# Nanobody mutations at a helical site on FliT

An arginine on one helix of the target, the flagellar protein FliT from Savagea, lay where all three CDR loops of the starting nanobody converged. Around it were polar side chains, a small hydrophobic patch and several charged residues. All structures and binding outcomes described here came from computational prediction, and none was measured.

Target sequence: MIRAEMKEWHTLTENMIRLLEIVEEEKRDLVIEQVELSLAKREELQSCIQQPFTEEEIEFGKKLILADQQLNKKLNVYMSAIKKDLSNTQVKKDTMHNYMNPYDKVARDGTYYDTKQ

Starting nanobody: QVQLVESGGGLVQPGGSLRLSCAASGFRFSLYMMSWVRQAPGEGFEWVSSIFPAGLTVDGDSAKGRFTTSRDDAKNTLYLQMSNLQPEDTGVYYCATGAHFSSSLELASWGQGTQVTVSS

This is the structural model for those sequences.
Amino acid sequence: MIRAEMKEWHTLTENMIRLLEIVEEEKRDLVIEQVELSLAKREELQSCIQQPFTEEEIEFGKKLILADQQLNKKLNVYMSAIKKDLSNTQVKKDTMHNYMNPYDKVARDGTYYDTKQ
Amino acid sequence: QVQLVESGGGLVQPGGSLRLSCAASGFRFSLYMMSWVRQAPGEGFEWVSSIFPAGLTVDGDSAKGRFTTSRDDAKNTLYLQMSNLQPEDTGVYYCATGAHFSSSLELASWGQGTQVTVSS
């Protein structure tokens, strides 16, 4: 028999893992908010998850540890992707500026047409 | 005991609408992500949609633009509003706990299903 608080801890962790797979930028603030709320709820359960554990609970606890490790990896990837998107947007602006400057001077001296198609 | 009971299926003509319900008990429904999954005759299971606590939804390809998933945590009930139904939507529709198809099935609980038949 596995106590309800361990099952709830697991589902909160799985919810967060799946939330962090949502890629739409317009949902980003909601994803972050829900992850934070889920972490807070998970922390509230911690006091109910104490020894002694049944054999089933010991085996299930291994899954909780693995799920938590997966969550931490997903969170790091998610936050890194946000930071990279901000850097990539800034790099794209600089690249367009440099591209336009060299080609503007060349286009004045020779034949050139738009190839953005 | 976790229990999920689907209802609202039936026979409908192409282009019609149905609203499925799933009554949940035996767990803290408001903490759980819930999913709709369907099975056409002679085929495997197809994930339809999932809904997180607080109502954020993720839809499968078959659901986009036609089906709306919602939940009422006060009533412990999951809903699927289906519109513009076509014969390929025929099948048994199941309510399940979890992220389904992307998570371990060991913790998933399933209902018995409700039959949806779209036919002239």
């Amino acid at each position: 028999m596995i106590r309800a608080e361990m099952k709830e801890w697991h589902t909160l962790t799985e919810n967060m893992i799946r939330l962090l797979e949502i890629v739409e930028e317009e949902k980003r603030d909601l994803v972050i908010e829900q992850v934070e709320l889920s972490l807070a709820k998970r922390e509230e359960l911690q006091s109910c998850i104490q020894q002694p554990f049944t054999e089933e609970e010991i085996e299930f606890g291994k899954k909780l540890i693995l799920a938590d490790q997966q969550l931490n990896k997903k969170l790091n990837v998610y936050m890194s992707a946000i930071k990279k998107d901000l850097s990539n947007t800034q790099v794209k602006k600089d690249t367009m500026h440099n591209y336009m400057n060299p080609y503007d001077k060349v286009a004045r001296d020779g034949t050139y047409y738009d190839t953005k198609q | 005991q976790v229990q999920l009971v689907e209802s609202g299926g039936g026979l409908v003509q192409p282009g019609g609408s149905l609203r499925l319900s799933c009554a949940a008990s035996g767990f803290r429904f408001s903490l759980y992500m819930m999913s709709w999954v369907r099975q056409a005759p002679g085929e495997g299971f197809e994930w339809v949609s999932s809904i997180f606590p607080a109502g954020l939804t993720v839809d499968g390809d078959s659901a986009k633009g036609r089906f709306t998933t919602s939940r009422d945590d006060a009533k412990n009930t999951l809903y699927l509003q289906m519109s513009n139904l076509q014969p390929e939507d025929t099948g048994v529709y199941y309510c399940a706990t979890g992220a389904h198809f992307s998570s371990s099935l060991e913790l998933a609980s399933w209902g018995q299903g409700t039959q949806v038949t779209v036919s002239s």

That arginine was FliT Arg18. Residues are numbered sequentially along each chain, without an antibody numbering scheme. Each variant was compared with the template, meaning the best design up to that point.

## 1. Pro53Gln

Pro53, in the nanobody's CDR2, only grazed FliT Asn15 and Gln34. Glutamine here was predicted to weaken binding, and the template stayed unchanged. The variant had no reliable docked arrangement, so its contacts could not be read. Glutamine may have been too long for a position so near the target helices.

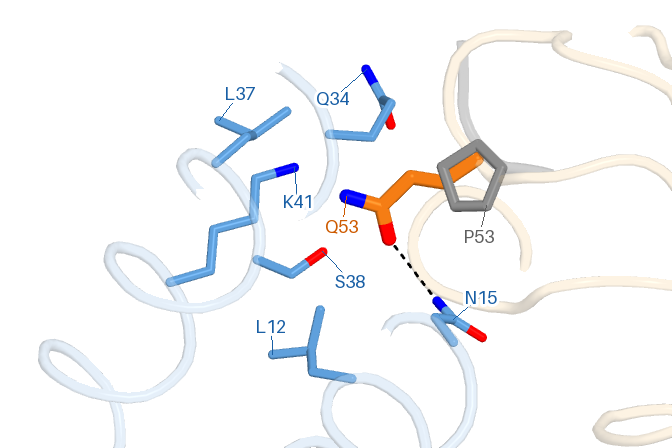
Pro53Gln, with the old side chain in gray, the new one in orange and FliT residues, including Asn15, Gln34 and Ser38, in blue. Throughout, dashed lines are the polar contacts of just the one model drawn; only those that persist from model to model count as bonds in the text.

## 2. Glu106Lys

Glu106 in CDR3 formed a salt bridge with FliT Lys63. Reversing its charge was predicted to weaken binding greatly. No dependable complex emerged, probably because an attractive pair had become two positive charges facing each other.

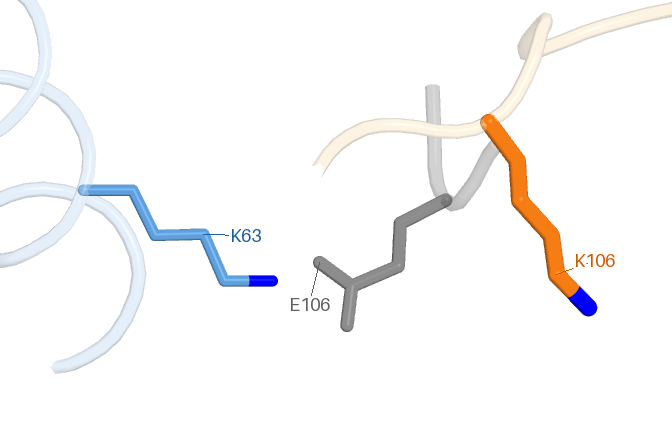
Glu106Lys beside FliT Lys63.

## 3. Phe52Asp

The ring of Phe52 in CDR2 rested against FliT Asn15, Arg18, Leu19 and Ile22. With aspartate in its place, predicted binding was much weaker, and the nanobody could not be placed with confidence. Although aspartate can pair with arginine, a short, charged side chain was probably a poor cover for Leu19 and Ile22.

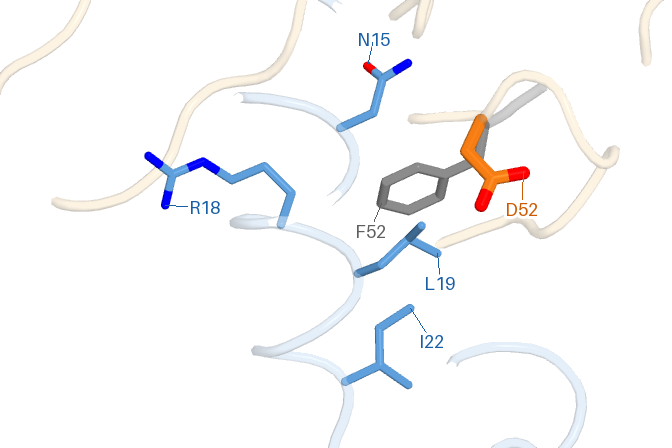
Phe52Asp with FliT Asn15, Arg18, Leu19 and Ile22.

## 4. Tyr32His

Histidine replaced Tyr32 of CDR1, which lay against FliT Thr11. The mutation was predicted to weaken binding sharply and left the docking uncertain. The smaller, more polar ring may have failed to reproduce tyrosine's broad contact with the threonine.

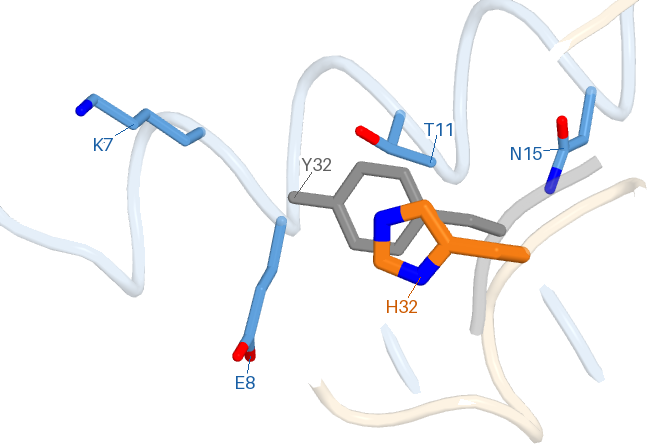
Tyr32His near FliT Lys7, Glu8, Thr11 and Asn15.

## 5. Phe52Tyr

This mutation added a hydroxyl to the CDR2 ring that touched FliT Asn15, Arg18, Leu19 and Ile22. Binding was predicted to weaken greatly. There was no trustworthy structure to inspect, but the hydroxyl may have lacked either room or a hydrogen-bond partner.

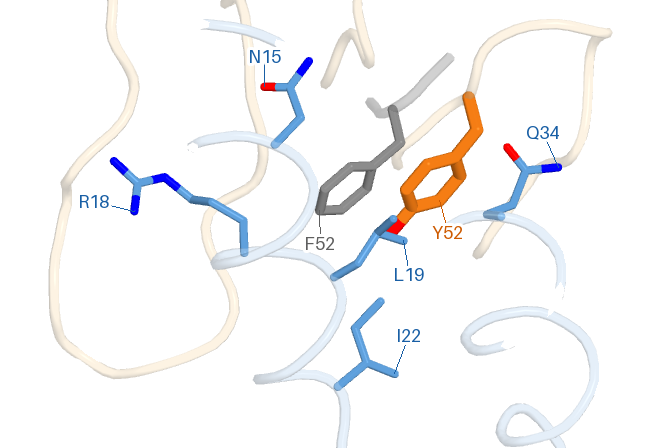
Phe52Tyr among FliT Asn15, Arg18, Leu19, Ile22 and Gln34.

## 6. Arg28Pro

Arg28 in CDR1 lay along FliT Glu8 and formed a salt bridge with it. Proline was predicted to weaken binding severely, and no convincing binding mode remained. It could not supply the positive charge, and its constrained backbone may also have reshaped the loop.

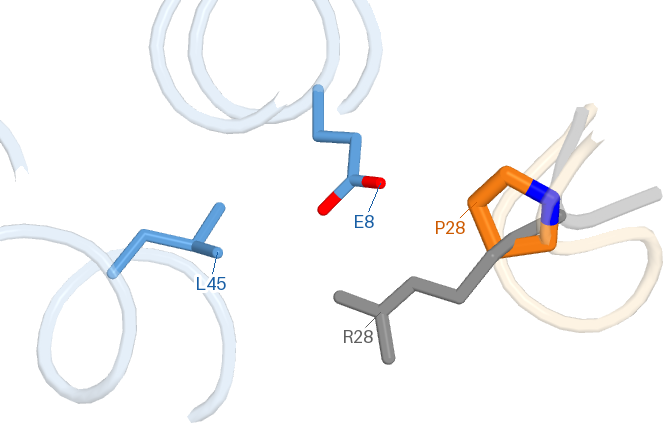
Arg28Pro with FliT Glu8 and Leu45.

## 7. Phe52Leu

Leucine put a branched hydrocarbon where Phe52 had met FliT Asn15, Arg18, Leu19 and Ile22. The prediction was for far weaker binding, with the nanobody's position unresolved. Hydrophobicity alone was apparently insufficient, perhaps because spanning these four residues took a flat ring.

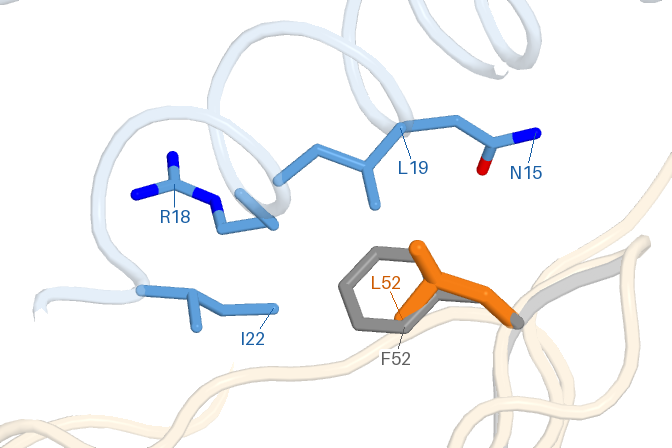
Phe52Leu facing FliT Asn15, Arg18, Leu19 and Ile22.

## 8. Phe52Trp

Tryptophan enlarged the aromatic side chain facing the same four FliT residues. It was predicted to weaken binding by a wide margin and gave no reliable complex. Together, the aspartate, tyrosine, leucine and tryptophan variants suggested a surface closely matched to phenylalanine's size, shape and lack of polarity.

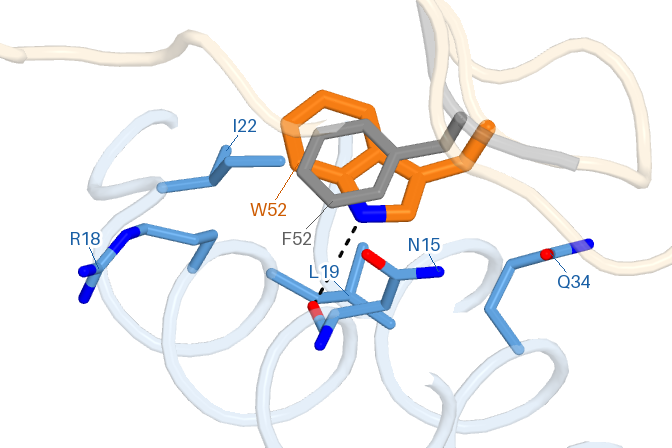
Phe52Trp with FliT Asn15, Arg18, Leu19, Ile22 and Gln34.

## 9. Leu56Trp

Leu56 in CDR2 touched FliT Ile22, Lys27 and Leu30. Changing it to tryptophan was predicted to weaken binding greatly, so the starting design remained the template. The new contacts could not be established. A rigid double ring may have been too bulky for the space leucine occupied.

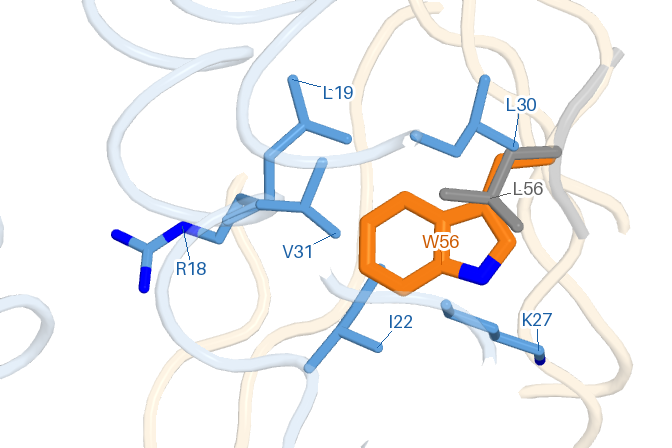
Leu56Trp and nearby FliT residues, including Ile22, Lys27 and Leu30.

## 10. Ala54Gly

Ala54 in CDR2 made only glancing contact with FliT Gln34. Removing its methyl group was predicted to strengthen binding, and this variant became the template.

Gly54 still only brushed Gln34, while in CDR3 the nanobody's Leu107 lost its contact with FliT His10. The contacts therefore did not explain the gain. Glycine allows backbone angles that are unfavorable for alanine, which may have let CDR2 settle with less strain.

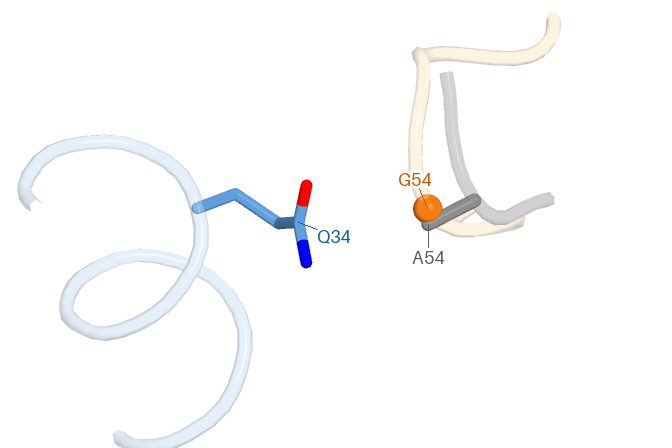
Ala54Gly next to FliT Gln34.

## 11. Leu107Arg

In the Gly54 template, Leu107 of CDR3 leaned on FliT Phe60. Arginine at this position was predicted to weaken binding and was not kept. It found no consistent partner on the target, and the nanobody shifted. Losing the hydrophobic contact with nothing to replace it was the likely cost.

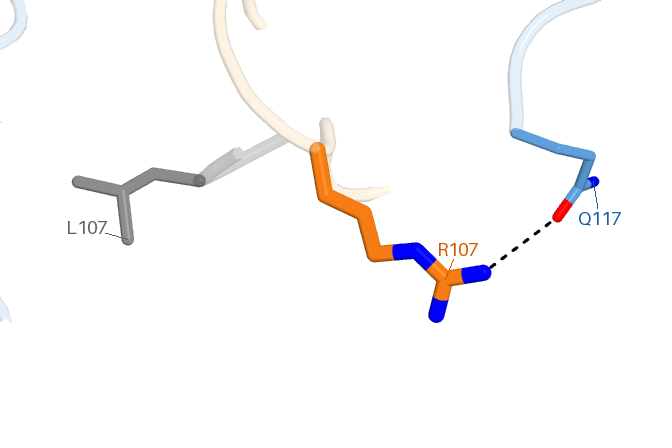
Leu107Arg with FliT Gln117, the earlier nanobody superimposed on the variant.

## 12. Tyr32Ile

Isoleucine replaced the CDR1 tyrosine that contacted FliT Thr11. A large weakening of binding was predicted, and the docking became unreliable. Since neither histidine nor isoleucine could stand in, the position seemed to depend on tyrosine's reach, broad ring or hydroxyl, though these variants could not separate the three.

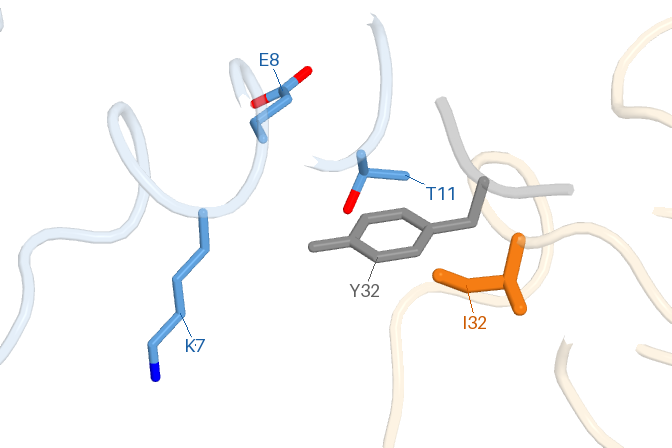
Tyr32Ile near FliT Lys7, Glu8 and Thr11.

## 13. Leu31His

Leu31 in CDR1 nestled against FliT Glu8 and Lys41, and made a backbone hydrogen bond to Asn15. Histidine was predicted to weaken binding substantially, with no well-defined complex. Glutamate and lysine carry their charges on hydrocarbon stems, which may have suited leucine better than a polar ring.

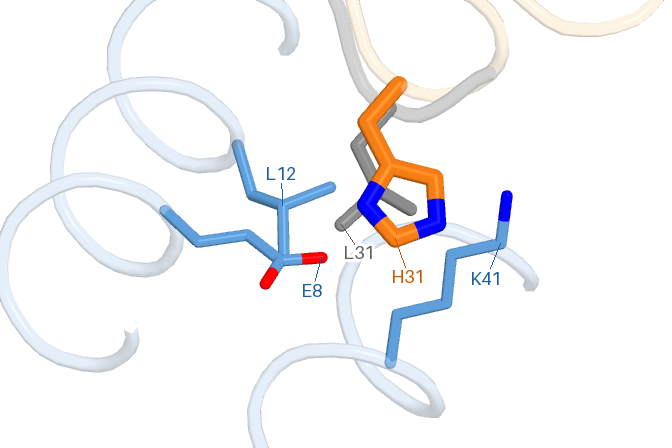
Leu31His with FliT Glu8, Leu12 and Lys41.

## 14. Arg28Lys

Lysine preserved the positive charge of Arg28, which both lay against FliT Glu8 and paired with its carboxylate. The exchange was predicted to weaken binding greatly, and arginine stayed.

Lys28 kept the salt bridge but lost the packing against Glu8, and the nanobody moved on the target. Its Leu31, Phe52 and Leu56 lost contact with FliT Lys41, Asn15 and Ile22, respectively, while its Phe101 gained contact with Ile22. Charge alone thus seemed insufficient. Arginine's longer reach and flat guanidinium group may have helped hold the rest of the interface in register.

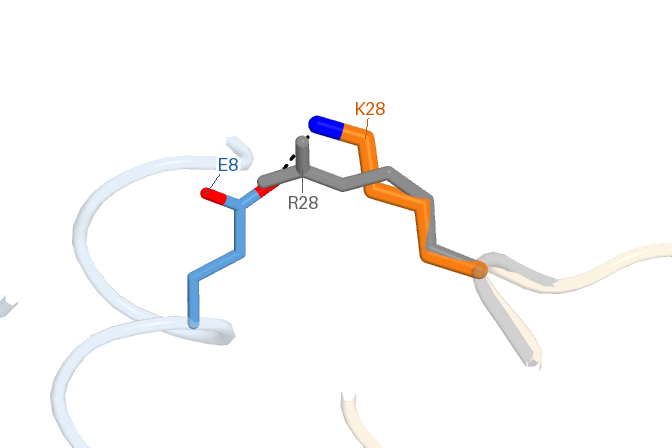
Arg28Lys beside FliT Glu8, the earlier nanobody superimposed on the variant.

## 15. Pro53Asn

With glycine next to it, Pro53 of CDR2 sat against FliT Asn15. Asparagine was predicted to strengthen binding, and it joined Gly54 in the template.

Asn53 formed hydrogen bonds to FliT Asn15 and Ser38. The nanobody also gained a backbone hydrogen bond from Gly54 to FliT Gln34 and a contact between His100 and FliT Arg18. The short amide probably matched the spacing of these polar partners. Glutamine, one methylene longer, had been tried only alongside Ala54, so both side-chain length and the neighboring glycine could have contributed to the difference.

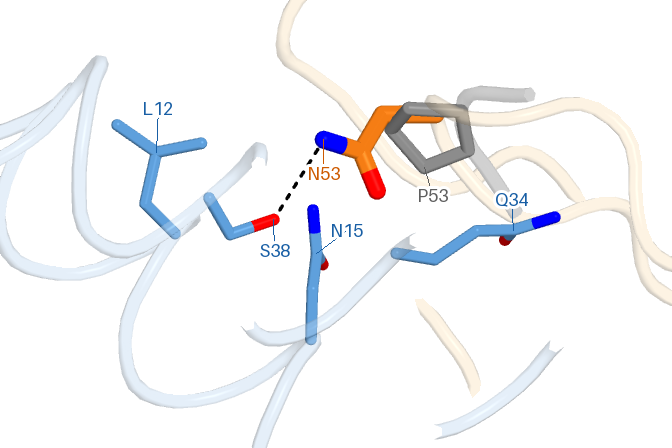
Pro53Asn among FliT Leu12, Asn15, Gln34 and Ser38.

## 16. Glu106Tyr

Glu106 in CDR3 still paired with FliT Lys63 in the new template. Substituting tyrosine was predicted to weaken binding, so glutamate was retained. Tyr106 made no lasting target contact, and the nanobody's Ala99 came away from FliT Arg18. The penalty was smaller than with lysine, consistent with lost attraction costing less than outright repulsion, although the templates differed.

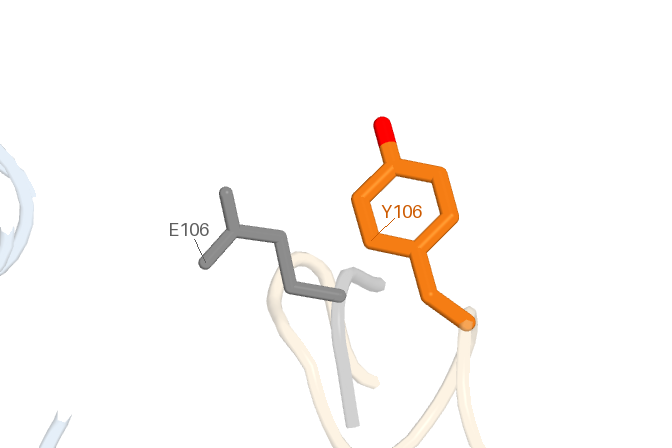
Glu106Tyr, with the earlier nanobody superimposed on the variant.

## The resulting design

The best design overall was Pro53Asn+Ala54Gly. It was predicted to bind much more strongly than the starting nanobody, and its interface was modelled with moderate confidence.

Final nanobody: QVQLVESGGGLVQPGGSLRLSCAASGFRFSLYMMSWVRQAPGEGFEWVSSIFNGGLTVDGDSAKGRFTTSRDDAKNTLYLQMSNLQPEDTGVYYCATGAHFSSSLELASWGQGTQVTVSS

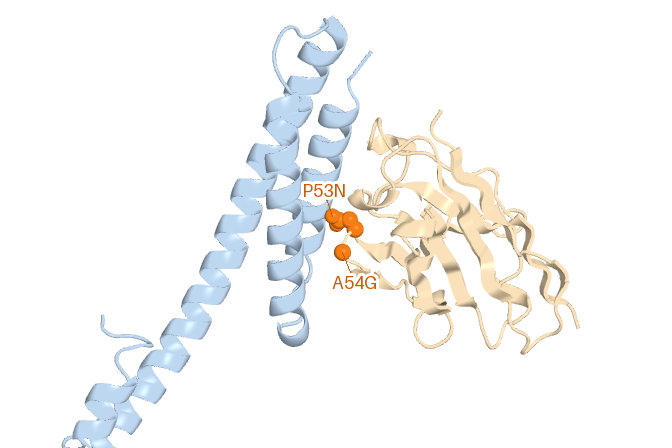
The whole final complex, with FliT in pale blue, the nanobody in pale orange and Pro53Asn+Ala54Gly marked by orange spheres.

## What the predictions favored against FliT

At the center of the site, the predictions favored a CDR2 that combined close hydrophobic fit with hydrogen bonding. Phe52 covered FliT Asn15, Arg18, Leu19 and Ile22, and the moderately sized Leu56 added contact with Ile22. Between them, a short amide at position 53 bridged FliT Asn15 and Ser38, while glycine at 54 offered its backbone to Gln34. Both gains came at these two positions, which had made only marginal contact at the start.

In CDR1, the preferred residues were arginine at 28 for FliT Glu8, leucine at 31 against Glu8, Leu12 and Lys41, and tyrosine at 32 over Thr11. In CDR3, an acidic residue at 106 complemented FliT Lys63. Leucine fared better than arginine at 107, although it was not among the final contacts. The nanobody's Met33, Ala99 and His100 surrounded FliT Arg18, with His100 also hydrogen-bonding to it, but these positions were never varied.

The predictions argued against removing either salt bridge, adding tryptophan's bulk at 52 or 56, and putting polar or charged groups in place of the hydrophobic contacts. They also disfavored seemingly conservative swaps such as Phe52Tyr and Arg28Lys, suggesting that this site called for the particular shape of each side chain as well as its chemical class.